Changing an antibody Fv one residue at a time against an AMP-binding enzyme domain

The starting design is an antibody Fv that uses both chains to sit against an AMP-binding enzyme C-terminal domain-containing protein from Bdelloidea. Every structure here is predicted, and every binding outcome is inferred from those predictions rather than measured.

Target sequence: MIIRGGVNIYPIEIENVIIEHPSVAEAQIFSIPDERYGEEVCAWIKLKPNAPKCEPNDITQFLTDKIAFFKIPKHIRIVDKFIMTPTGKVQKFKLSEAMVHELKERGDSKK

Starting design: VH: QVQLVQSGAEVKKPGASVKVSCKAFGYTFTSYSIHWVRQAPGQGLEWVGWIYPKYAYKNYAQKFQGRVTMTRDTSISTAYMELSRLRSDDTAVYYCARLDNYIRALDIWGQGTMVTVSS VL: DIQMTQSPSSVSASVGDRVTIACRASESILLTLNWYQQRPGKAPQLLIYAADRLQSGVPSRFSGSGSGTDFTLTINSLQPEDFATYYCQQIFNRPLTFGGGTKLEIK

In silico complex, binder last:
Amino acid sequence: MIIRGGVNIYPIEIENVIIEHPSVAEAQIFSIPDERYGEEVCAWIKLKPNAPKCEPNDITQFLTDKIAFFKIPKHIRIVDKFIMTPTGKVQKFKLSEAMVHELKERGDSKK
Amino acid sequence: QVQLVQSGAEVKKPGASVKVSCKAFGYTFTSYSIHWVRQAPGQGLEWVGWIYPKYAYKNYAQKFQGRVTMTRDTSISTAYMELSRLRSDDTAVYYCARLDNYIRALDIWGQGTMVTVSS
Amino acid sequence: DIQMTQSPSSVSASVGDRVTIACRASESILLTLNWYQQRPGKAPQLLIYAADRLQSGVPSRFSGSGSGTDFTLTINSLQPEDFATYYCQQIFNRPLTFGGGTKLEIK
Repeated sequence: MIIRGGVNIYPIEIENVIIEHPSVAEAQIFSIPDERYGEEVCAWIKLKPNAPKCEPNDITQFLTDKIAFFKIPKHIRIVDKFIMTPTGKVQKFKLSEAMVHELKERGDSKK
Repeated sequence: QVQLVQSGAEVKKPGASVKVSCKAFGYTFTSYSIHWVRQAPGQGLEWVGWIYPKYAYKNYAQKFQGRVTMTRDTSISTAYMELSRLRSDDTAVYYCARLDNYIRALDIWGQGTMVTVSS
Repeated sequence: DIQMTQSPSSVSASVGDRVTIACRASESILLTLNWYQQRPGKAPQLLIYAADRLQSGVPSRFSGSGSGTDFTLTINSLQPEDFATYYCQQIFNRPLTFGGGTKLEIK
């Protein structure tokens, strides 16, 4: 569960919509710390093998007619793999740490 | 330099159709959705619908469902809104506007197109 | 649909005054509130997004505040070019809806 500006956002709800996109194999919704909202919504997306090119903005626009605007992830990344346990479970807190590191390296301060 | 330029004013009779164009300059047209907003004379702003040019994803306000069609031609960076079965209360200025999804706001507006529907 | 109510519908003020315009949503929209300025005969222009973030190029005399259902736009030290109609707009959910506008006139 993600709490953004005092509102509960459930990753599974957003994940279930994103996987309806024809190019998407798997989606992981998680949060990072945010000065204004407490938490901000992020998405890491794995594409299907041989999928057409799909940019993060394409996922944003796909969601625009399917979920409320306030639930749309602010940060979206297309990835080859997720960080997993030896048993194959995704470690969302590790995705969060990686996303924070990536945003810091880009110098992205857009809030 | 970033701007949206709309087609000229139109005068139509009730029952006709009108097609308004909105040409984008100075940015990647396919990366931003285009929203259409109208304003009747002396009135406020009313959202009509939107289109995402890359894949032609679109959604219309329920009030216009069945009468409005939003299209685009990506080769000339132009969006279109067509409104059919015009009524006198469709008389308005029709604006196109770009949505910046990072800030969640209509950050660039066209100059507007006056559509007058009169018998 | 989310109704946006602005008050007052018009206000008269003098250059140098501080003006406050209210906007109320019919249900919580969190911080998903934008403000637009429309000069007579012109298209609207974005002033403020996400309730309190100034758009690039907007003078610092403009500020926004509020969250949930109650929002305000404040203009400190009113200038001649600020005489216009101001609209709030929610982007919490579809359809996008605007307030009825507040016309700011010179006294």

Numbering runs sequentially along each chain and follows no antibody scheme. The heavy chain covers a target helix, with heavy-chain S31, W50, Y52, K54, Y55 and Y57 spread from target N57 to D65. The light chain's CDR-L3 meets target A68, F69 and F70, while CDR-L1 and CDR-L2 reach the loop bearing target R36 and Y37. Each variant makes one change to the reference, the best design so far, and the change is kept only if predicted binding improves.

The first variant, light-chain D52Y, replaces a CDR-L2 aspartate that forms a salt bridge with target R36. Predicted binding is reduced. The Fv can no longer be placed with confidence, so the tyrosine's contacts are unknown, but losing the negative charge beside the arginine is a likely cause.

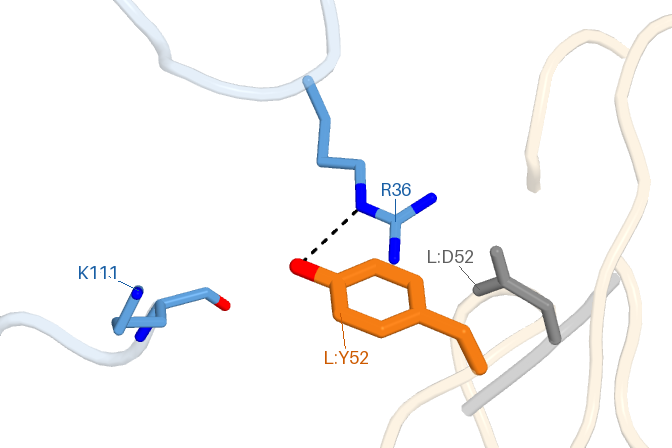
Light-chain D52Y, with the old side chain in gray, the new one in orange, and target R36 and K111 in blue. Each close-up shows one of several predicted models, with close polar atoms joined by dashes; the text follows the consensus of the predictions, so the two can differ.

In CDR-H3, heavy-chain Y102K changes a tyrosine that rests against target K74. This leaves predicted binding about the same. The lysine finds no lasting partner, perhaps because it faces like charges, while light-chain R94 gains a hydrogen bond to the backbone of target D65.

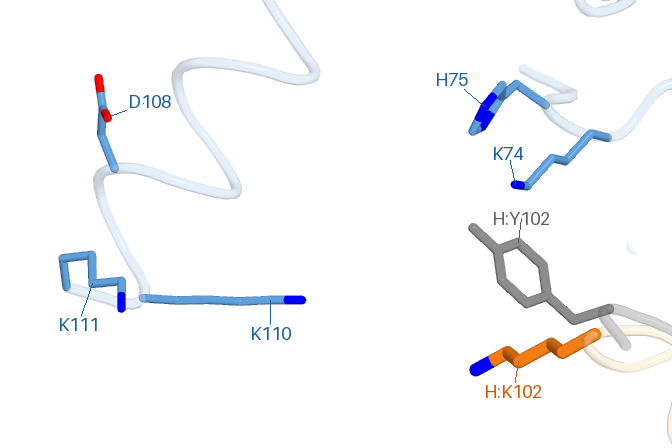
Heavy-chain Y102K with target K74, H75 and K111.

Heavy-chain Y102D puts the opposite charge in place of the same ring beside target K74. Again, predicted binding is unchanged. The aspartate forms a salt bridge with target K111, and its backbone hydrogen-bonds to target K74. These gains may only repay the lost ring contact and the cost of pulling water away from a charge.

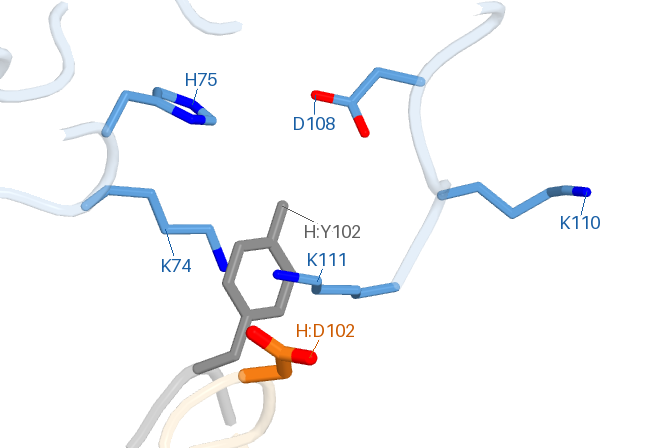
Heavy-chain Y102D with target K74, H75 and K111.

Heavy-chain S33L enlarges a CDR-H1 serine that only grazes target Q61. The modelled interface deteriorates, and no reliable pose emerges. Leucine may be hard to accommodate beside the helix in this reference, though there are no contacts to confirm it.

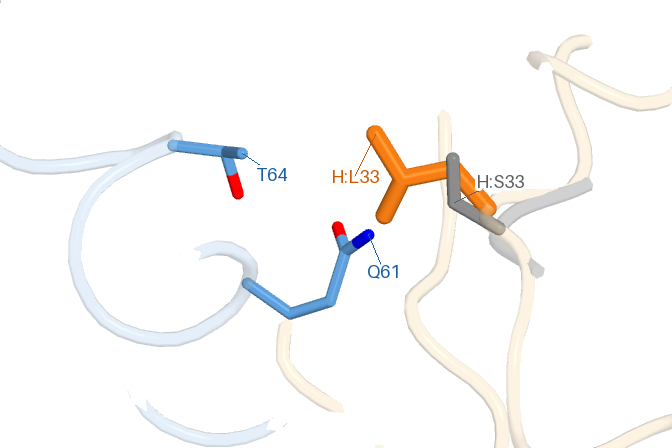
Heavy-chain S33L with target Q61 and T64.

Heavy-chain Y57M replaces a CDR-H2 ring lying against target Q61 and F62. Predicted binding is reduced, and the placement of the Fv becomes uncertain. A flat, rigid aromatic plausibly suits this face of the helix better than a flexible methionine.

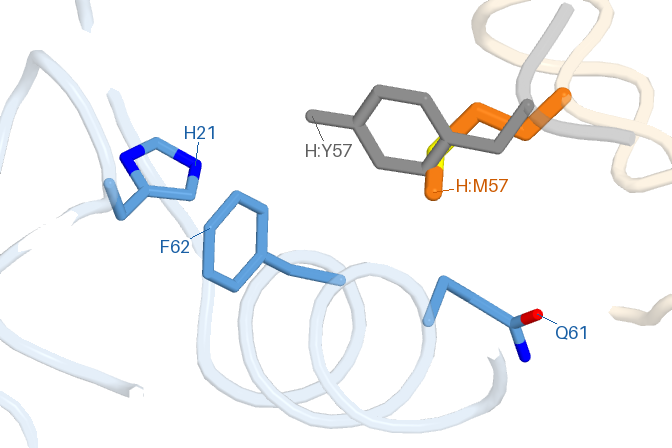
Heavy-chain Y57M with target H21, Q61 and F62.

Heavy-chain S31Q lengthens a CDR-H1 residue whose backbone hydrogen-bonds to target N57. Predicted binding holds steady. Glutamine keeps the bond, as expected for a contact that does not use the side chain.

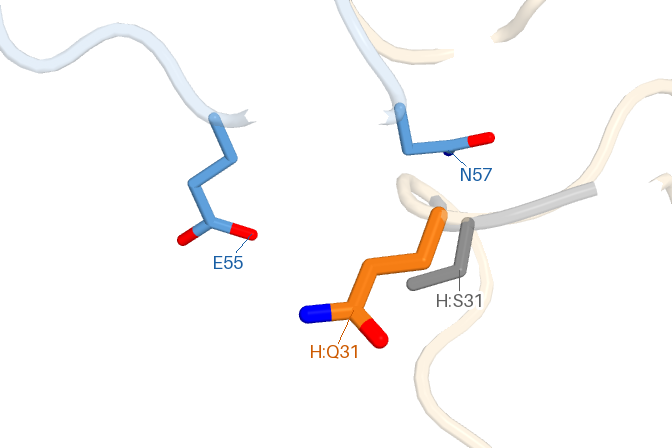
Heavy-chain S31Q with target E55 and N57.

In CDR-L3, light-chain N93D gives a negative charge to a residue touching target A68. There is no appreciable shift in predicted binding. Aspartate has nearly the shape of asparagine and makes the same contact, which suggests that the charge matters little here.

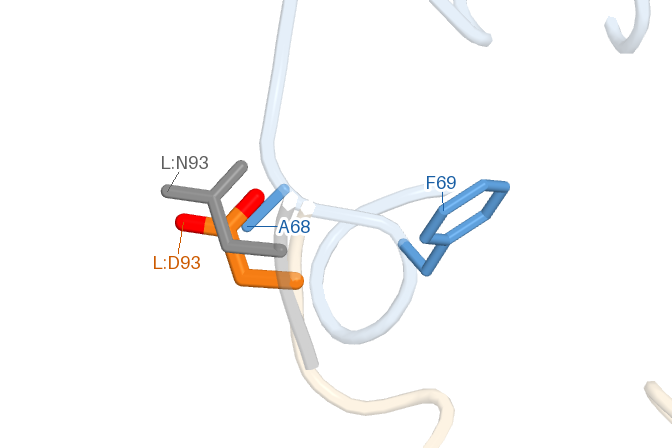
Light-chain N93D with target A68 and F69.

Heavy-chain Y52L removes a CDR-H2 tyrosine that hydrogen-bonds to target N57 and D58 and leans on target Q61. Predicted binding is unchanged. Leucine cannot make those bonds, but it lies against target Q61 and T64, and heavy-chain Y102 picks up target H75. The added packing may offset the polar losses.

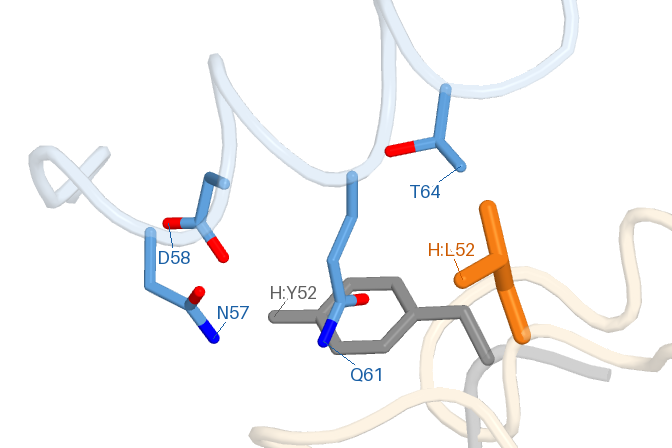
Heavy-chain Y52L with target N57, D58, Q61 and T64.

Light-chain L31K alters a CDR-L1 leucine nestled against target R36 and Y37. The variant matches the reference in predicted binding. Lysine touches both residues despite bringing its positive charge near the arginine, probably because its long hydrocarbon stem can stand in for leucine.

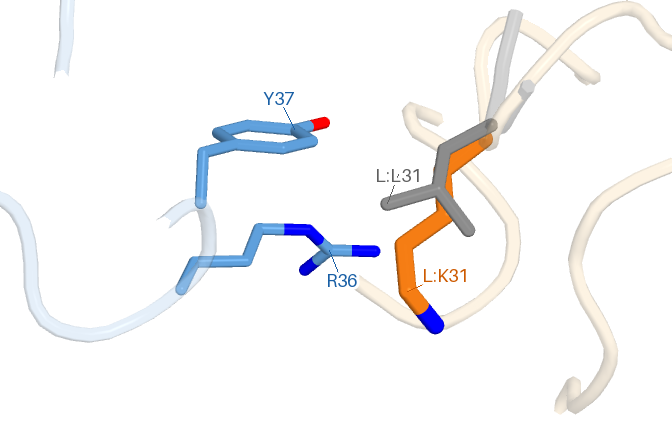
Light-chain L31K with target R36 and Y37.

Heavy-chain Y102M swaps the ring on target K74 for a flexible, nonpolar side chain. Predicted binding stays level. Methionine settles against target K111 instead. With lysine, aspartate and methionine all tolerated, this position appears to ask little of its side chain.

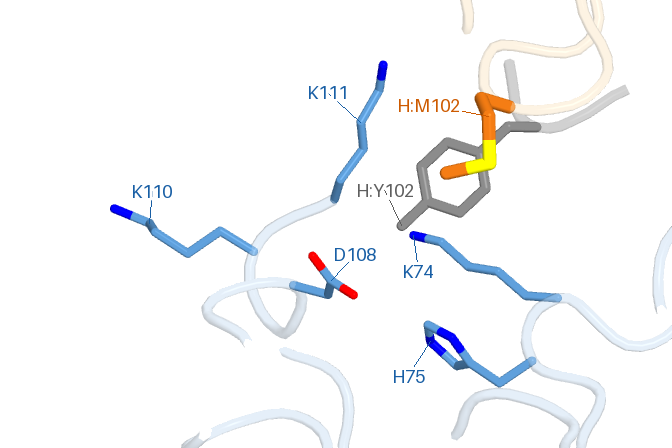
Heavy-chain Y102M with target K74, H75 and K111.

Heavy-chain S33D places an acid where serine lightly brushes target Q61. Predicted binding is reduced, with no dependable pose to inspect. Since aspartate and leucine differ so much in chemistry, their extra size is the simplest shared explanation in this reference.

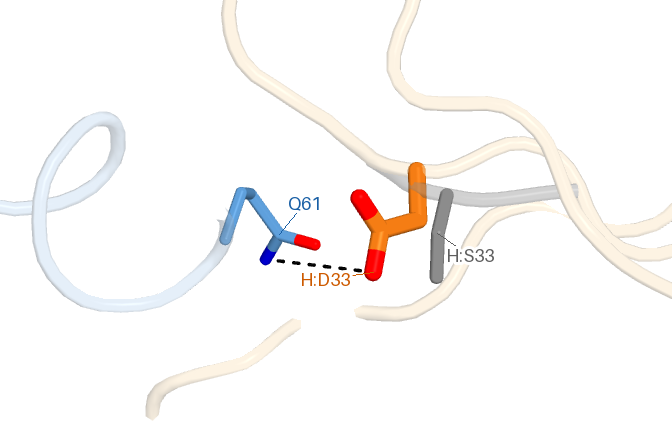
Heavy-chain S33D with target Q61.

Light-chain T32S trims a methyl group from a CDR-L1 threonine in marginal contact with target F70. The modelled interface improves, and this variant replaces the starting design as the reference. Serine makes only a glancing contact with target Y37, so the contacts do not explain the gain. Removing the branch may let the loop settle differently.

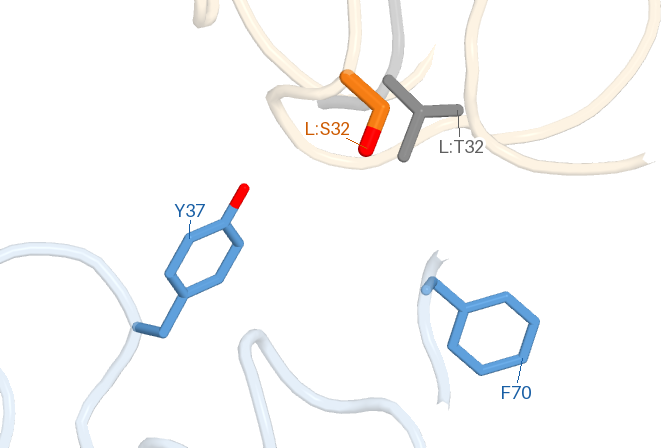
Light-chain T32S with target Y37 and F70.

On this new reference, heavy-chain S31K replaces the serine whose main chain bonds to target N57. Predicted binding is unchanged. The hydrogen bond persists with lysine as it did with glutamine, again suggesting that the side chain is incidental.

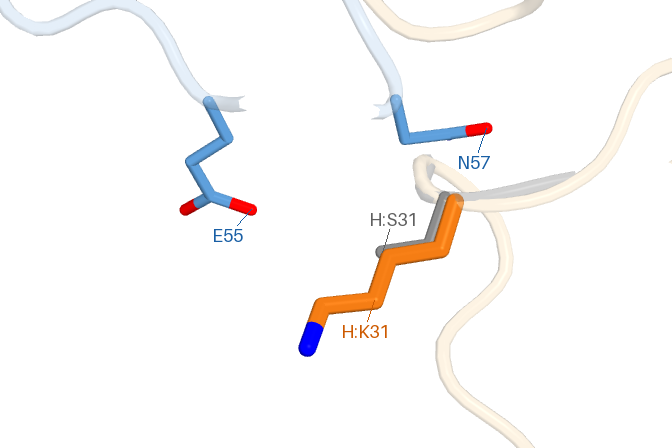
Heavy-chain S31K with target E55 and N57.

Light-chain I91A shortens a CDR-L3 isoleucine that presses against target F69. The change makes little difference to predicted binding. Alanine scarcely reaches the ring, so the isoleucine's hydrophobic contact seems dispensable, perhaps because light-chain R94 and L96 also cover that phenylalanine.

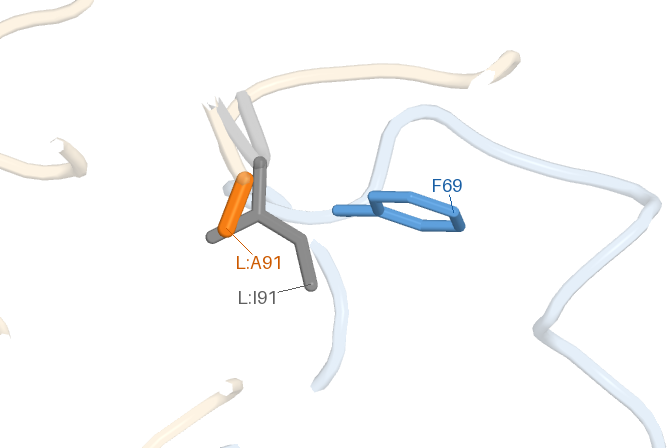
Light-chain I91A with target F69.

Heavy-chain Y55L exchanges a CDR-H2 tyrosine lying against target D58 for leucine. Predicted binding is improved, and the change joins light-chain T32S in the reference. Leucine touches the same aspartate. A more compact side chain may fit this part of the helix better, although no new contact accounts for the gain.

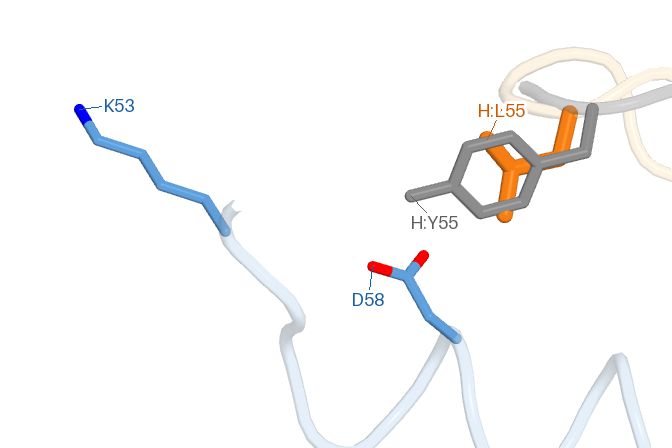
Heavy-chain Y55L with target K53 and D58.

Light-chain I91E introduces an acid in place of the isoleucine on target F69. The modelled interface improves, so the reference takes on this change too. Glutamate only skims the ring, and light-chain R94 loses its hydrogen bond to the backbone of target T64. Neither explains the result. Because alanine also loosened the ring contact without a gain, albeit in an earlier reference, glutamate's charge or polarity may be what helps.

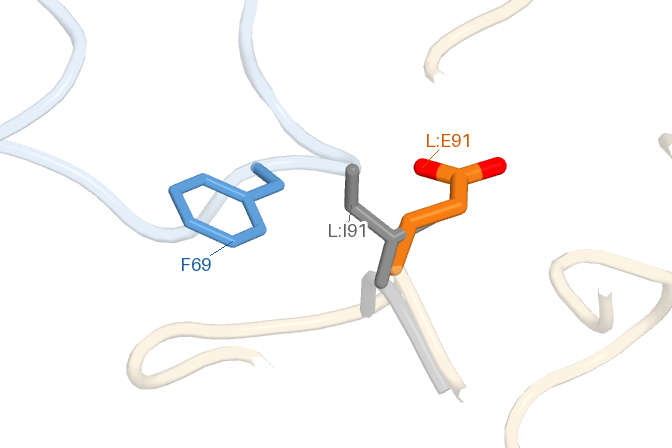
Light-chain I91E with target F69.

Heavy-chain S33L is now made in the updated reference, where serine still just reaches target Q61. This time predicted binding is unchanged, and serine stays. Leucine rests on target Q61, heavy-chain N101 gains a hydrogen bond to that glutamine, and light-chain R94 gains contact with target I67. The intervening changes may have made the pose more tolerant, so any size limit here seems to depend on the rest of the design.

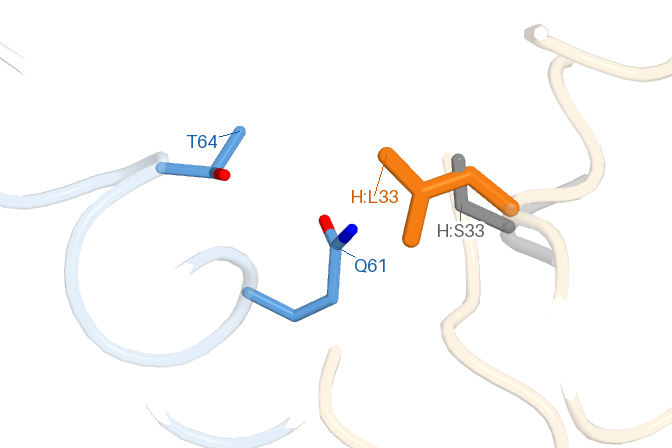
Heavy-chain S33L with target Q61 and T64.

Light-chain L31I replaces the leucine against target R36 and Y37 with its isomer. Predicted binding is reduced. Isoleucine touches the same residues, leaving the cause unclear. It branches closer to the backbone than leucine or the tolerated lysine, which may make for a poorer fit in this loop.

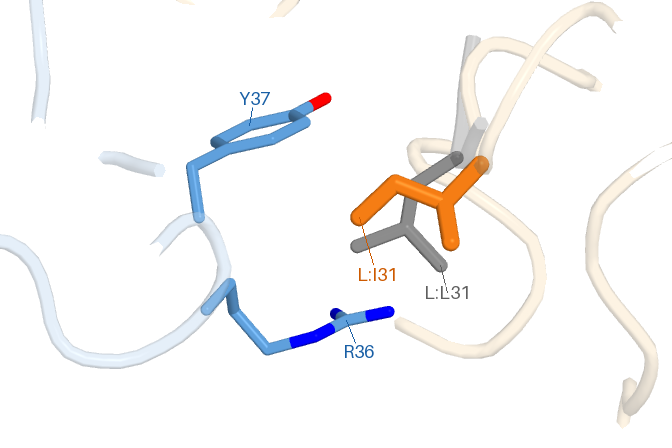
Light-chain L31I with target R36 and Y37.

The best design carries light-chain T32S, heavy-chain Y55L and light-chain I91E. Its predicted binding is greatly improved over the start, and its interface is modelled with confidence.

Final design: VH: QVQLVQSGAEVKKPGASVKVSCKAFGYTFTSYSIHWVRQAPGQGLEWVGWIYPKLAYKNYAQKFQGRVTMTRDTSISTAYMELSRLRSDDTAVYYCARLDNYIRALDIWGQGTMVTVSS VL: DIQMTQSPSSVSASVGDRVTIACRASESILLSLNWYQQRPGKAPQLLIYAADRLQSGVPSRFSGSGSGTDFTLTINSLQPEDFATYYCQQEFNRPLTFGGGTKLEIK

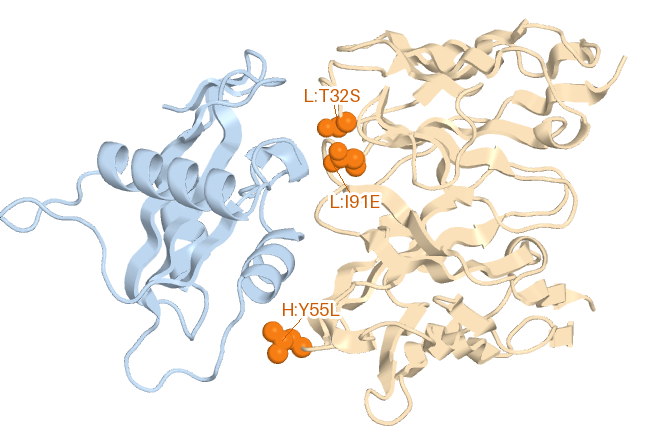
The final complex, with the target in pale blue, the Fv in pale orange and the side chains that differ from the start as orange spheres.

The predictions favor a binder that covers three patches of this target. Along the helix, they favor an aromatic at heavy-chain 57 against target Q61 and F62, and leucine over tyrosine at heavy-chain 55, beside the salt bridge from heavy-chain K54 to target D58. Heavy-chain W50 and Y52 add packing, with leucine an acceptable substitute for the latter. At the loop bearing target R36 and Y37, they favor an acid at light-chain 52, leucine or lysine at light-chain 31, and serine over threonine at light-chain 32. Around target F69 and F70, light-chain F92 supplies backbone hydrogen bonds and packs alongside light-chain R94 and L96, while glutamate is preferred at light-chain 91.

Heavy-chain 31 and 102 and light-chain 93 accept every substitution tried, without predicted benefit. The predictions argue against giving up the acid facing target R36 or the ring at heavy-chain 57, and against branching next to the backbone at light-chain 31 and 32. Serine remains the safest choice at heavy-chain 33, where a larger residue is at best neutral for predicted binding.